# A two-helix minibinder against a Haladaptatus copper-binding protein

The starting design was a 63-residue minibinder that laid two helices across the strands and neighbouring loops of its target, a copper-binding protein of the plastocyanin/azurin family from Haladaptatus.

Target sequence: MCCFRFGGRVSGWRGQGPQSIAGQQNPTLQLEPGRAYGVMWQNLDGQPHTFALTDSNGENLPVILPTVRSMQHGEPMMGGQNGTMMGGANGTMMGGQNETMMDEMMADHRGREEPPEDAIRVTPQVAEEGAVQMLVFVATRDVAQYICTVHPSTMVGDVTLRPDQGNSGGQHDGNRNHEDNGESDNTGSHAHD

Starting binder: SDLEEIYNDLYNLMDKIFKEVFNKVKEEKGLSAEQVEEYNSKKIDEYMKEFEKILERLEKYLS

Modelled complex:
């Protein structure tokens, strides 16, 4: 399942779906690094809320696509497309430091997919009870939490980044005795799997 | 550009979900908040395949 649904209250994010998070407060999300995920959330209490993803230090990450849509009373909210305009703020810092960017790229082994360059850090605020916001984010390896930036102490859930599929050694090797499993005999010398 | 097409498809799908799931059901059936939540869950599952296809295109573009 690539889409999560929540209700937003000052007291916490309420999981609404899929079934694995339904009815839970601030549910932990288990995501695959580099994958894109959708979020839909509804304001349940009429308080101002946002959606953001943070690293383990609580810093907002630029991982949300600028295609944020907000809806109240059947009308699109005008601020729902501001991500493209905010993407223009990156010009000076990115354009003027080629050597620094090359060092980051050479030191960077995060691997998979990176968000678009115009990704934003925080969605526009939604403050009307019943209003809905939809967004897409890329789960980079730095992602550790999702929050409301207005209520970050109560509206915060954890993100667990799962290892790559098919490389969770023990489960694939343990029960797979097909023709391809005959070669797993040579892996017995690897203690770190 | 291909990224702009992906963004437009996301916007169009989101608008479709809003119009067909949240606004129509609440206004036409007089459902409670709990009934709206249950109905929304079912309708969103119907759009999930479209959403996943757009996300696959995004992941290919980003790779």
């Amino acid at each position: 399942m690539c889409c999560f649904r929540f209700g937003g209250r000052v007291s916490g994010w309420r999981g609404q779906g899929p079934q694995s998070i339904a009815g839970q407060q601030n549910p932990t999300l288990q995501l695959e690094p580099g994958r894109a995920y959708g979020v839909m959330w509804q304001n349940l209490d009429g308080q101002p809320h946002t959606f953001a993803l943070t690293d383990s230090n609580g810093e907002n990450l630029p991982v949300i696509l600028p295609t944020v849509r907000s809806m109240q009373h059947g009308e699109p909210m005008m601020g729902g497309q501001n991500g493209t305009m905010m993407g223009g703020a990156n010009g000076t810092m990115m354009g003027g430091q080629n050597e620094t960017m090359m060092d980051e790229m050479m030191a960077d082994h995060r691997g998979r997919e990176e968000p678009p360059e115009d990704a934003i850090r925080v969605t526009p605020q939604v403050a009307e009870e019943g209003a809905v916001q939809m967004l897409v984010f890329v789960a980079t390896r730095d992602v550790a939490q999702y929050i409301c930036t207005v209520h970050p102490s109560t509206m915060v859930g954890d993100v667990t980044l799962r290892p790559d599929q098919g490389n969770s050694g023990g489960q694939h090797d343990g029960n797979r005795n097909h023709e391809d499993n005959g070669e797993s005999d040579n892996t017995g010398s690897h203690a770190h799997d | 550009s291909d990224l702009e097409e992906i963004y437009n498809d996301l916007y169009n799908l989101m608008d479709k979900i809003f119009k067909e799931v949240f606004n129509k059901v609440k206004e036409e059936k007089g459902l409670s908040a709990e009934q709206v939540e249950e109905y929304n869950s079912k309708k969103i599952d119907e759009y999930m395949k479209e959403f996943e296809k757009i996300l696959e295109r995004l992941e290919k573009y980003l790779s």

Every structure and outcome here was computed by a predictive model, and binding was never measured.

Along the binder's first helix, Y7 rested on the target's L65–T67 loop and hydrogen-bonded to its D118. Binder residues L10, M14, I17, F18 and F22 covered a largely hydrophobic surface including target V136, M134, V132 and M40, while binder D15 paired with target R69. The second helix ran back alongside, placing I44, M48, F51 and L55 over a strip from target R5 to A36, with a salt bridge from binder E59 to target R35. This was the first working design, the reference for new candidates. All replacements were made in the binder.

## Y7→H, F18→L and L62→Y

The first candidate combined Y7→H, F18→L and L62→Y, and was predicted to bind more weakly. Binder Y7 and L62 had touched target loops, while F18 had reached across target R69–M71, V132 and M134. Smaller side chains at 7 and 18 may have covered less surface, but the candidate could not be placed reliably, so its contacts were unknown.

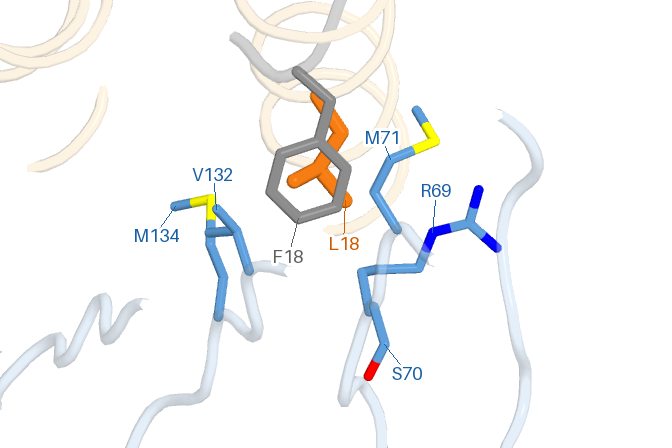
F18→L beside target R69, M71, V132 and M134, with the old side chain gray, the new one orange and target residues blue. Throughout, dashed lines are the polar contacts of just the one model drawn; the description keeps to bonds found in a majority of the models.

## L10→R and F22→W

Pairing L10→R with F22→W gave a predicted loss. Binder L10 had lain against target V136, and F22 against target M40 and V132. No trustworthy arrangement emerged for the new side chains. A charge beside valine could have been costly, as could a bulkier ring at 22.

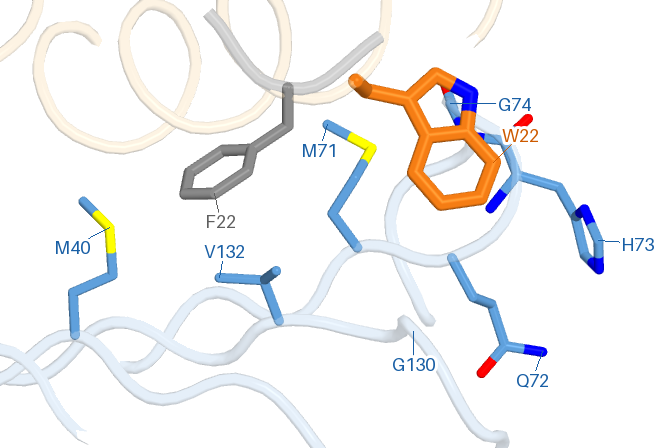
F22→W overlaid on the working design's pose, near target M40, M71 and V132.

## Y7→F, Y11→F and F22→S

With Y7→F, Y11→F and F22→S, the candidate was expected to be a weaker binder. Phenylalanine at 7 lacked the hydroxyl to bond with target D118, and serine offered little to target M40 and V132. Position 11, previously against target R69, stayed aromatic. The binding geometry was uncertain, so these were only chemical clues.

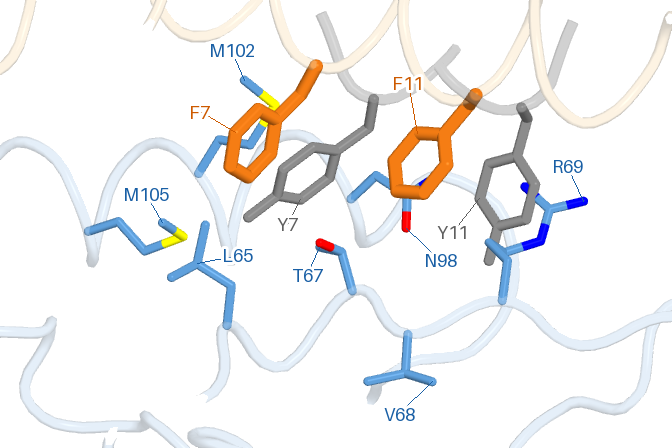
Y7→F and Y11→F with target L65, T67 and R69.

## Y7→W, E37→K and N40→S

Next came Y7→W, E37→K and N40→S, together a predicted loss. Binder E37 had only grazed target Q16, and N40 had no lasting contact. That made the well-connected Y7 a natural suspect, although without a dependable complex, harm from the other replacements could not be excluded.

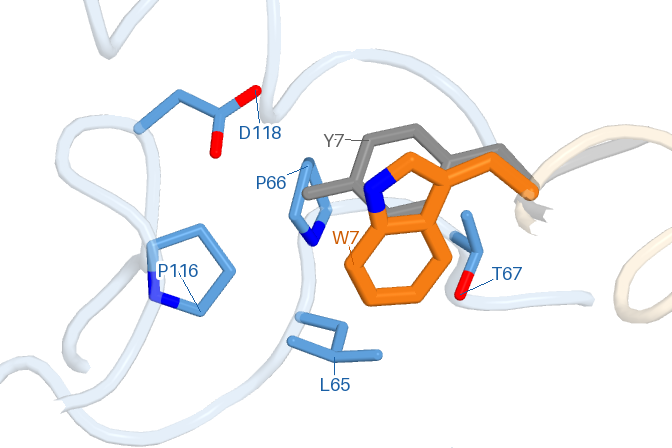
Y7→W superimposed on the working design's pose, beside target L65, P66, T67 and D118.

## E52→W and L55→M

The candidate carrying E52→W and L55→M was predicted to bind more weakly. Both original residues had touched target C2, and the leucine also met target A36 and V136. A large ring or a more flexible chain might have disturbed that packing, but where they would settle remained unclear.

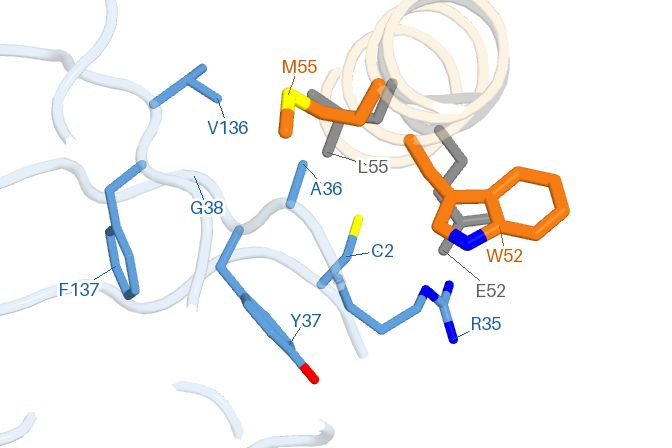
E52→W and L55→M laid onto the working design's pose, near target C2, A36 and V136.

## F22→L and S41→Y

F22→L and S41→Y produced a predicted loss as well. Leucine offered less surface than the ring that had covered target M40 and V132, and tyrosine was probably too long to reproduce serine's hydrogen bond to target R5. There was no reliable placement to check either idea against.

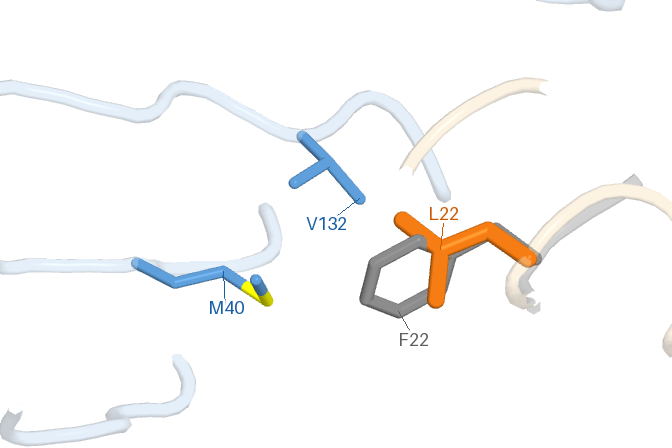
F22→L overlaid on the working design's pose, with target M40 and V132.

## Y7→F, D15→E and F22→H

Combining Y7→F, D15→E and F22→H was expected to make a weaker binder. These conservative-looking replacements removed a hydrogen-bond donor for target D118, lengthened the acid paired with target R69, and made the ring facing target M40 and V132 more polar. Any of them might have mattered, and the new contacts were unresolved.

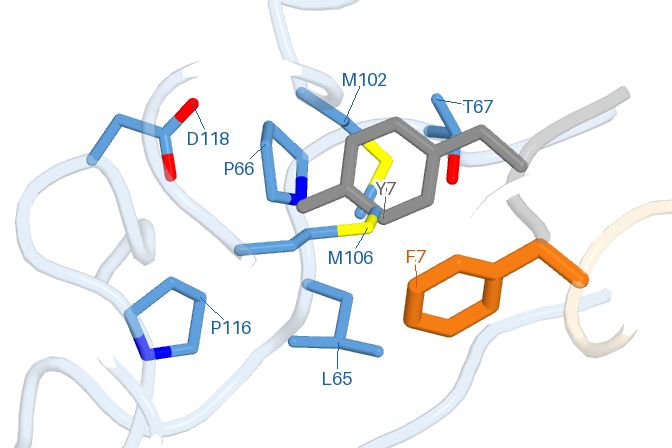
Y7→F among target L65, P66, T67 and D118.

## Y11→H, F51→N and L62→H

For Y11→H, F51→N and L62→H, the result was a predicted loss. Binder F51 had covered target C3, G38 and V136, while Y11 and L62 had leaned on target R69 and P116, respectively. A small polar asparagine seemed a poor match for the nonpolar patch, though the modelled complex was too uncertain to confirm it.

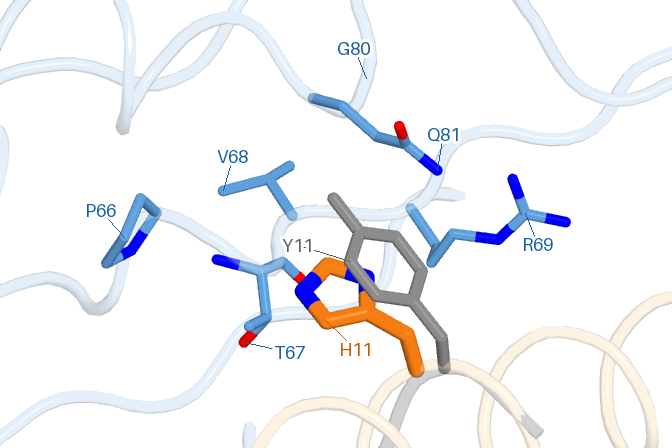
Y11→H superimposed on the working design's pose, near target T67, V68 and R69.

## Y7→W, F18→L and M48→D

The candidate with Y7→W, F18→L and M48→D was predicted to bind more weakly. It resized two broadly contacting aromatics and put an acid where methionine had touched target M1 and C3. Its position on the target was not established, but stripping water from that acid could have been expensive.

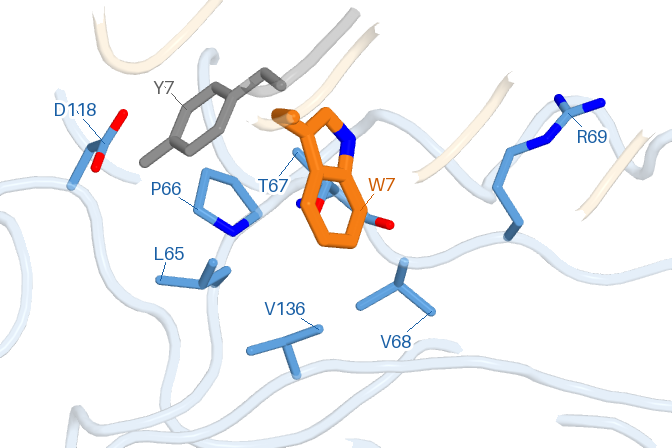
Y7→W laid onto the working design's pose, with target L65, P66, T67 and D118.

## L10→R and L62→A

A predicted loss also followed L10→R and L62→A. Arginine again replaced the leucine facing target V136, and alanine shortened the side chain that had reached target P116. Both candidates containing L10→R had now fallen behind without a convincing binding mode, suggesting a nonpolar preference at 10, although neither tested it alone.

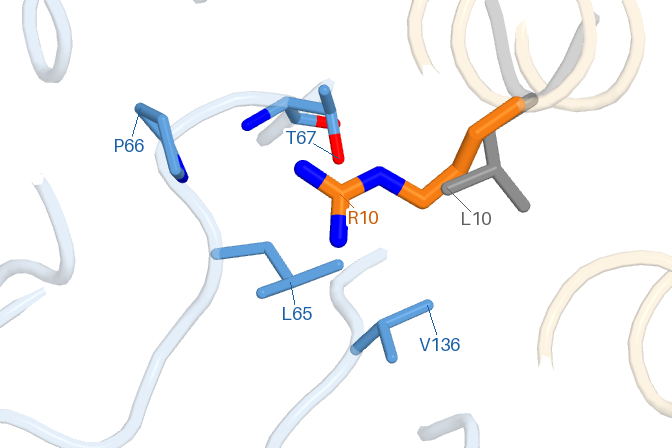
L10→R overlaid on the working design's pose, beside target L65, T67 and V136.

## M14→S, D15→S and D45→V

M14→S, D15→S and D45→V were expected to yield a weaker binder. Binder M14 had lain against target R69, M134 and L135, and D15 had paired with that arginine, whereas D45 had no stable partner. The new interface was undetermined, but two serines probably supplied neither the packing nor the charge. The starting sequence remained the working design.

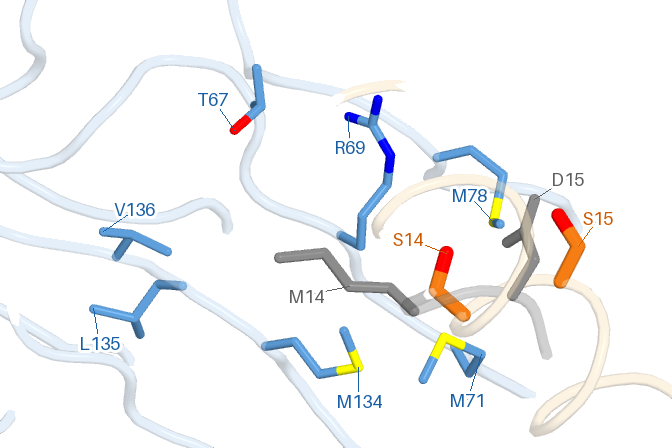
M14→S and D15→S near target R69, M134 and L135.

## Y11→E and E37→F

With Y11→E and E37→F, the candidate was predicted to bind far more tightly. Where glutamate at 37 had merely brushed target Q16, phenylalanine settled against target Q16, M40 and Q42. Binder E11 kept the contact with target R69 and added target T67, bringing a negative charge near a positive one.

The binder also shifted. Its A33 backbone gained a hydrogen bond to target Q42, and its E34 formed a salt bridge with target R9 and touched target L44. The new ring plausibly anchored this end of the second helix, but the two replacements were not tested separately. Both were carried into the new working design.

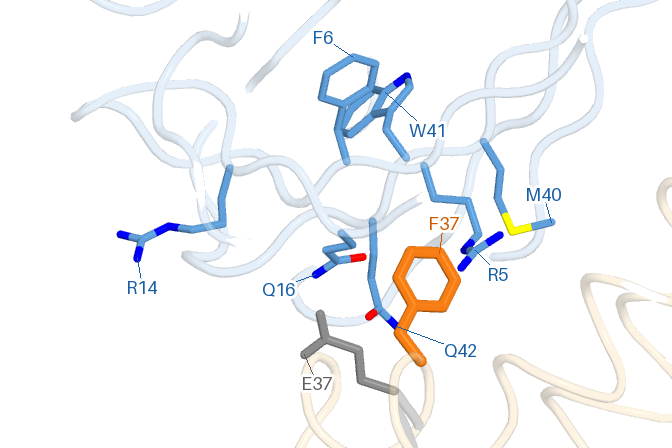
E37→F with target Q16, M40 and Q42.

## Y7→L, F51→W and E52→Y

On that background, Y7→L, F51→W and E52→Y brought a large predicted loss. Leucine could not provide tyrosine's hydrogen bond to target D118. Tryptophan may have crowded the site that binder F51 now occupied on target C3, M134 and V136, and position 52, previously against target C2, grew too. No credible arrangement was available to separate these possibilities.

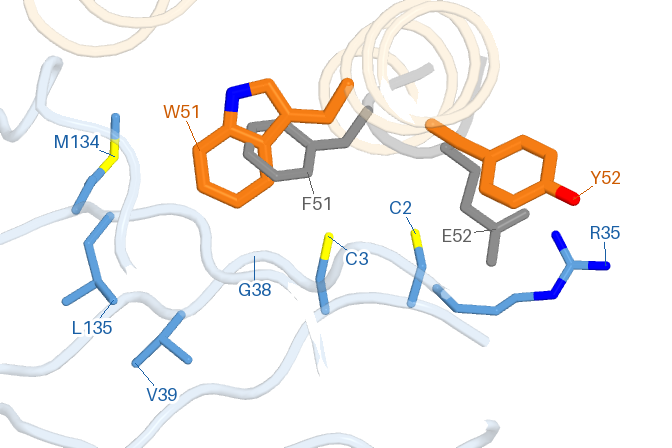
F51→W and E52→Y beside target C2, C3, G38 and M134.

## L3→M and F51→Y

The pair L3→M and F51→Y was expected to give a weaker binder. Binder M3 still touched target P116, and Y51 kept target C3, M134 and V136 while adding G38, so the contacts did not explain the result. One possibility was the cost of burying a hydroxyl in nonpolar surroundings.

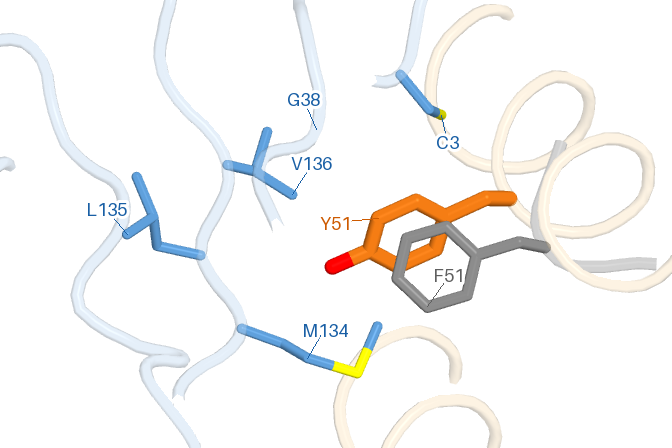
F51→Y among target C3, G38, M134 and V136.

## F18→V and L55→M

After F18→V and L55→M, the candidate was predicted to bind far more weakly. Valine at 18 retained only target M71, giving up R69, S70, V132 and M134. Methionine at 55 kept target A36, Y37 and V136 but lost C2.

As the binder moved, its L3 left target P116, and its Y7 lost both target P66 and the hydrogen bond to target D118. Shrinking the central ring may have unsettled the first helix, though L55→M could also have contributed.

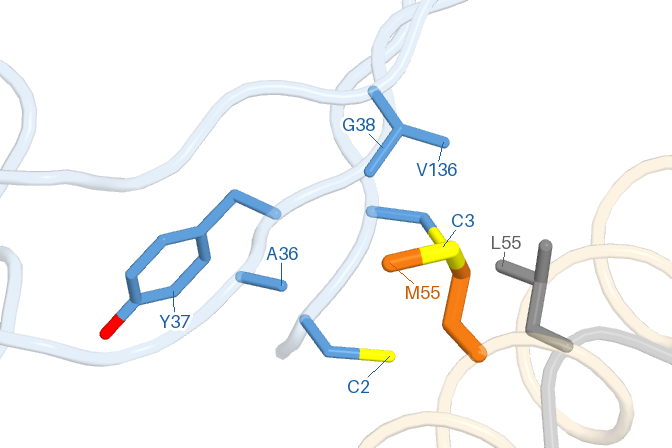
L55→M near target C2, A36, Y37 and V136.

## L10→I, M48→F and K49→E

Together, L10→I, M48→F and K49→E gave a predicted gain. In the working design, methionine at 48 had touched only target C3, whereas phenylalanine also reached target R5 and M40. Binder I10 preserved the contact with target V136, and position 49 had no consistent partner before or after. A flat ring can pack well against arginine and methionine, making it the likeliest contributor, though its effect was not isolated. All three replacements were kept.

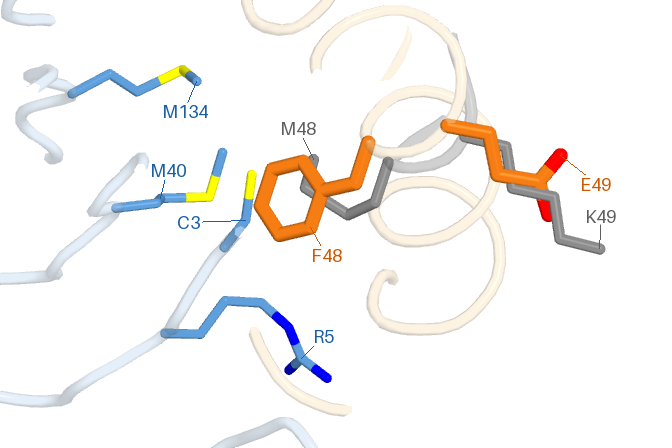
M48→F and K49→E with target C3, R5, M40 and M134.

## The design with L10→I, Y11→E, E37→F, M48→F and K49→E

The best design overall carried these five replacements. It was predicted to bind far more tightly than the start, with a confidently modelled interface.

Final binder: SDLEEIYNDIENLMDKIFKEVFNKVKEEKGLSAEQVFEYNSKKIDEYFEEFEKILERLEKYLS

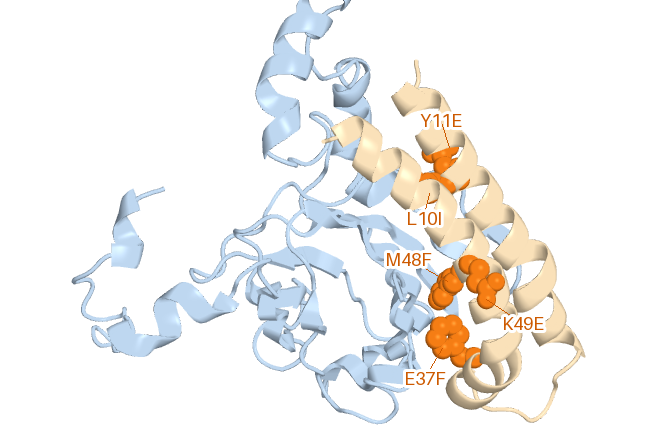
The final complex, with the target pale blue, the binder pale orange and side chains that differ from the start as orange spheres.

What did this target want? The predictions favored a long hydrophobic face on both helices. Binder I10, M14, I17, F18, F22, F51 and L55 covered the region around target V132, M134 and V136, while phenylalanines at binder positions 37 and 48 extended the packing over target R5 and M40.

Around that face, they favored matched polar partners: binder Y7 for target D118, and acids for the target's arginines. In the final model, binder E11 and D15 paired with target R69, binder E34 with target R9 and R14, binder D45 with target R5, and binder E59 with target R35.

The predictions disfavored candidates that replaced binder Y7, F22, F51 or L55, shrank M14 or F18, or put a charge at 10 or 48. Because replacements always came in groups, these were patterns rather than proven single-residue effects. They pointed toward keeping the existing aromatic core, adding rings where nearby target surface was thinly covered, and facing the surrounding arginines with acids.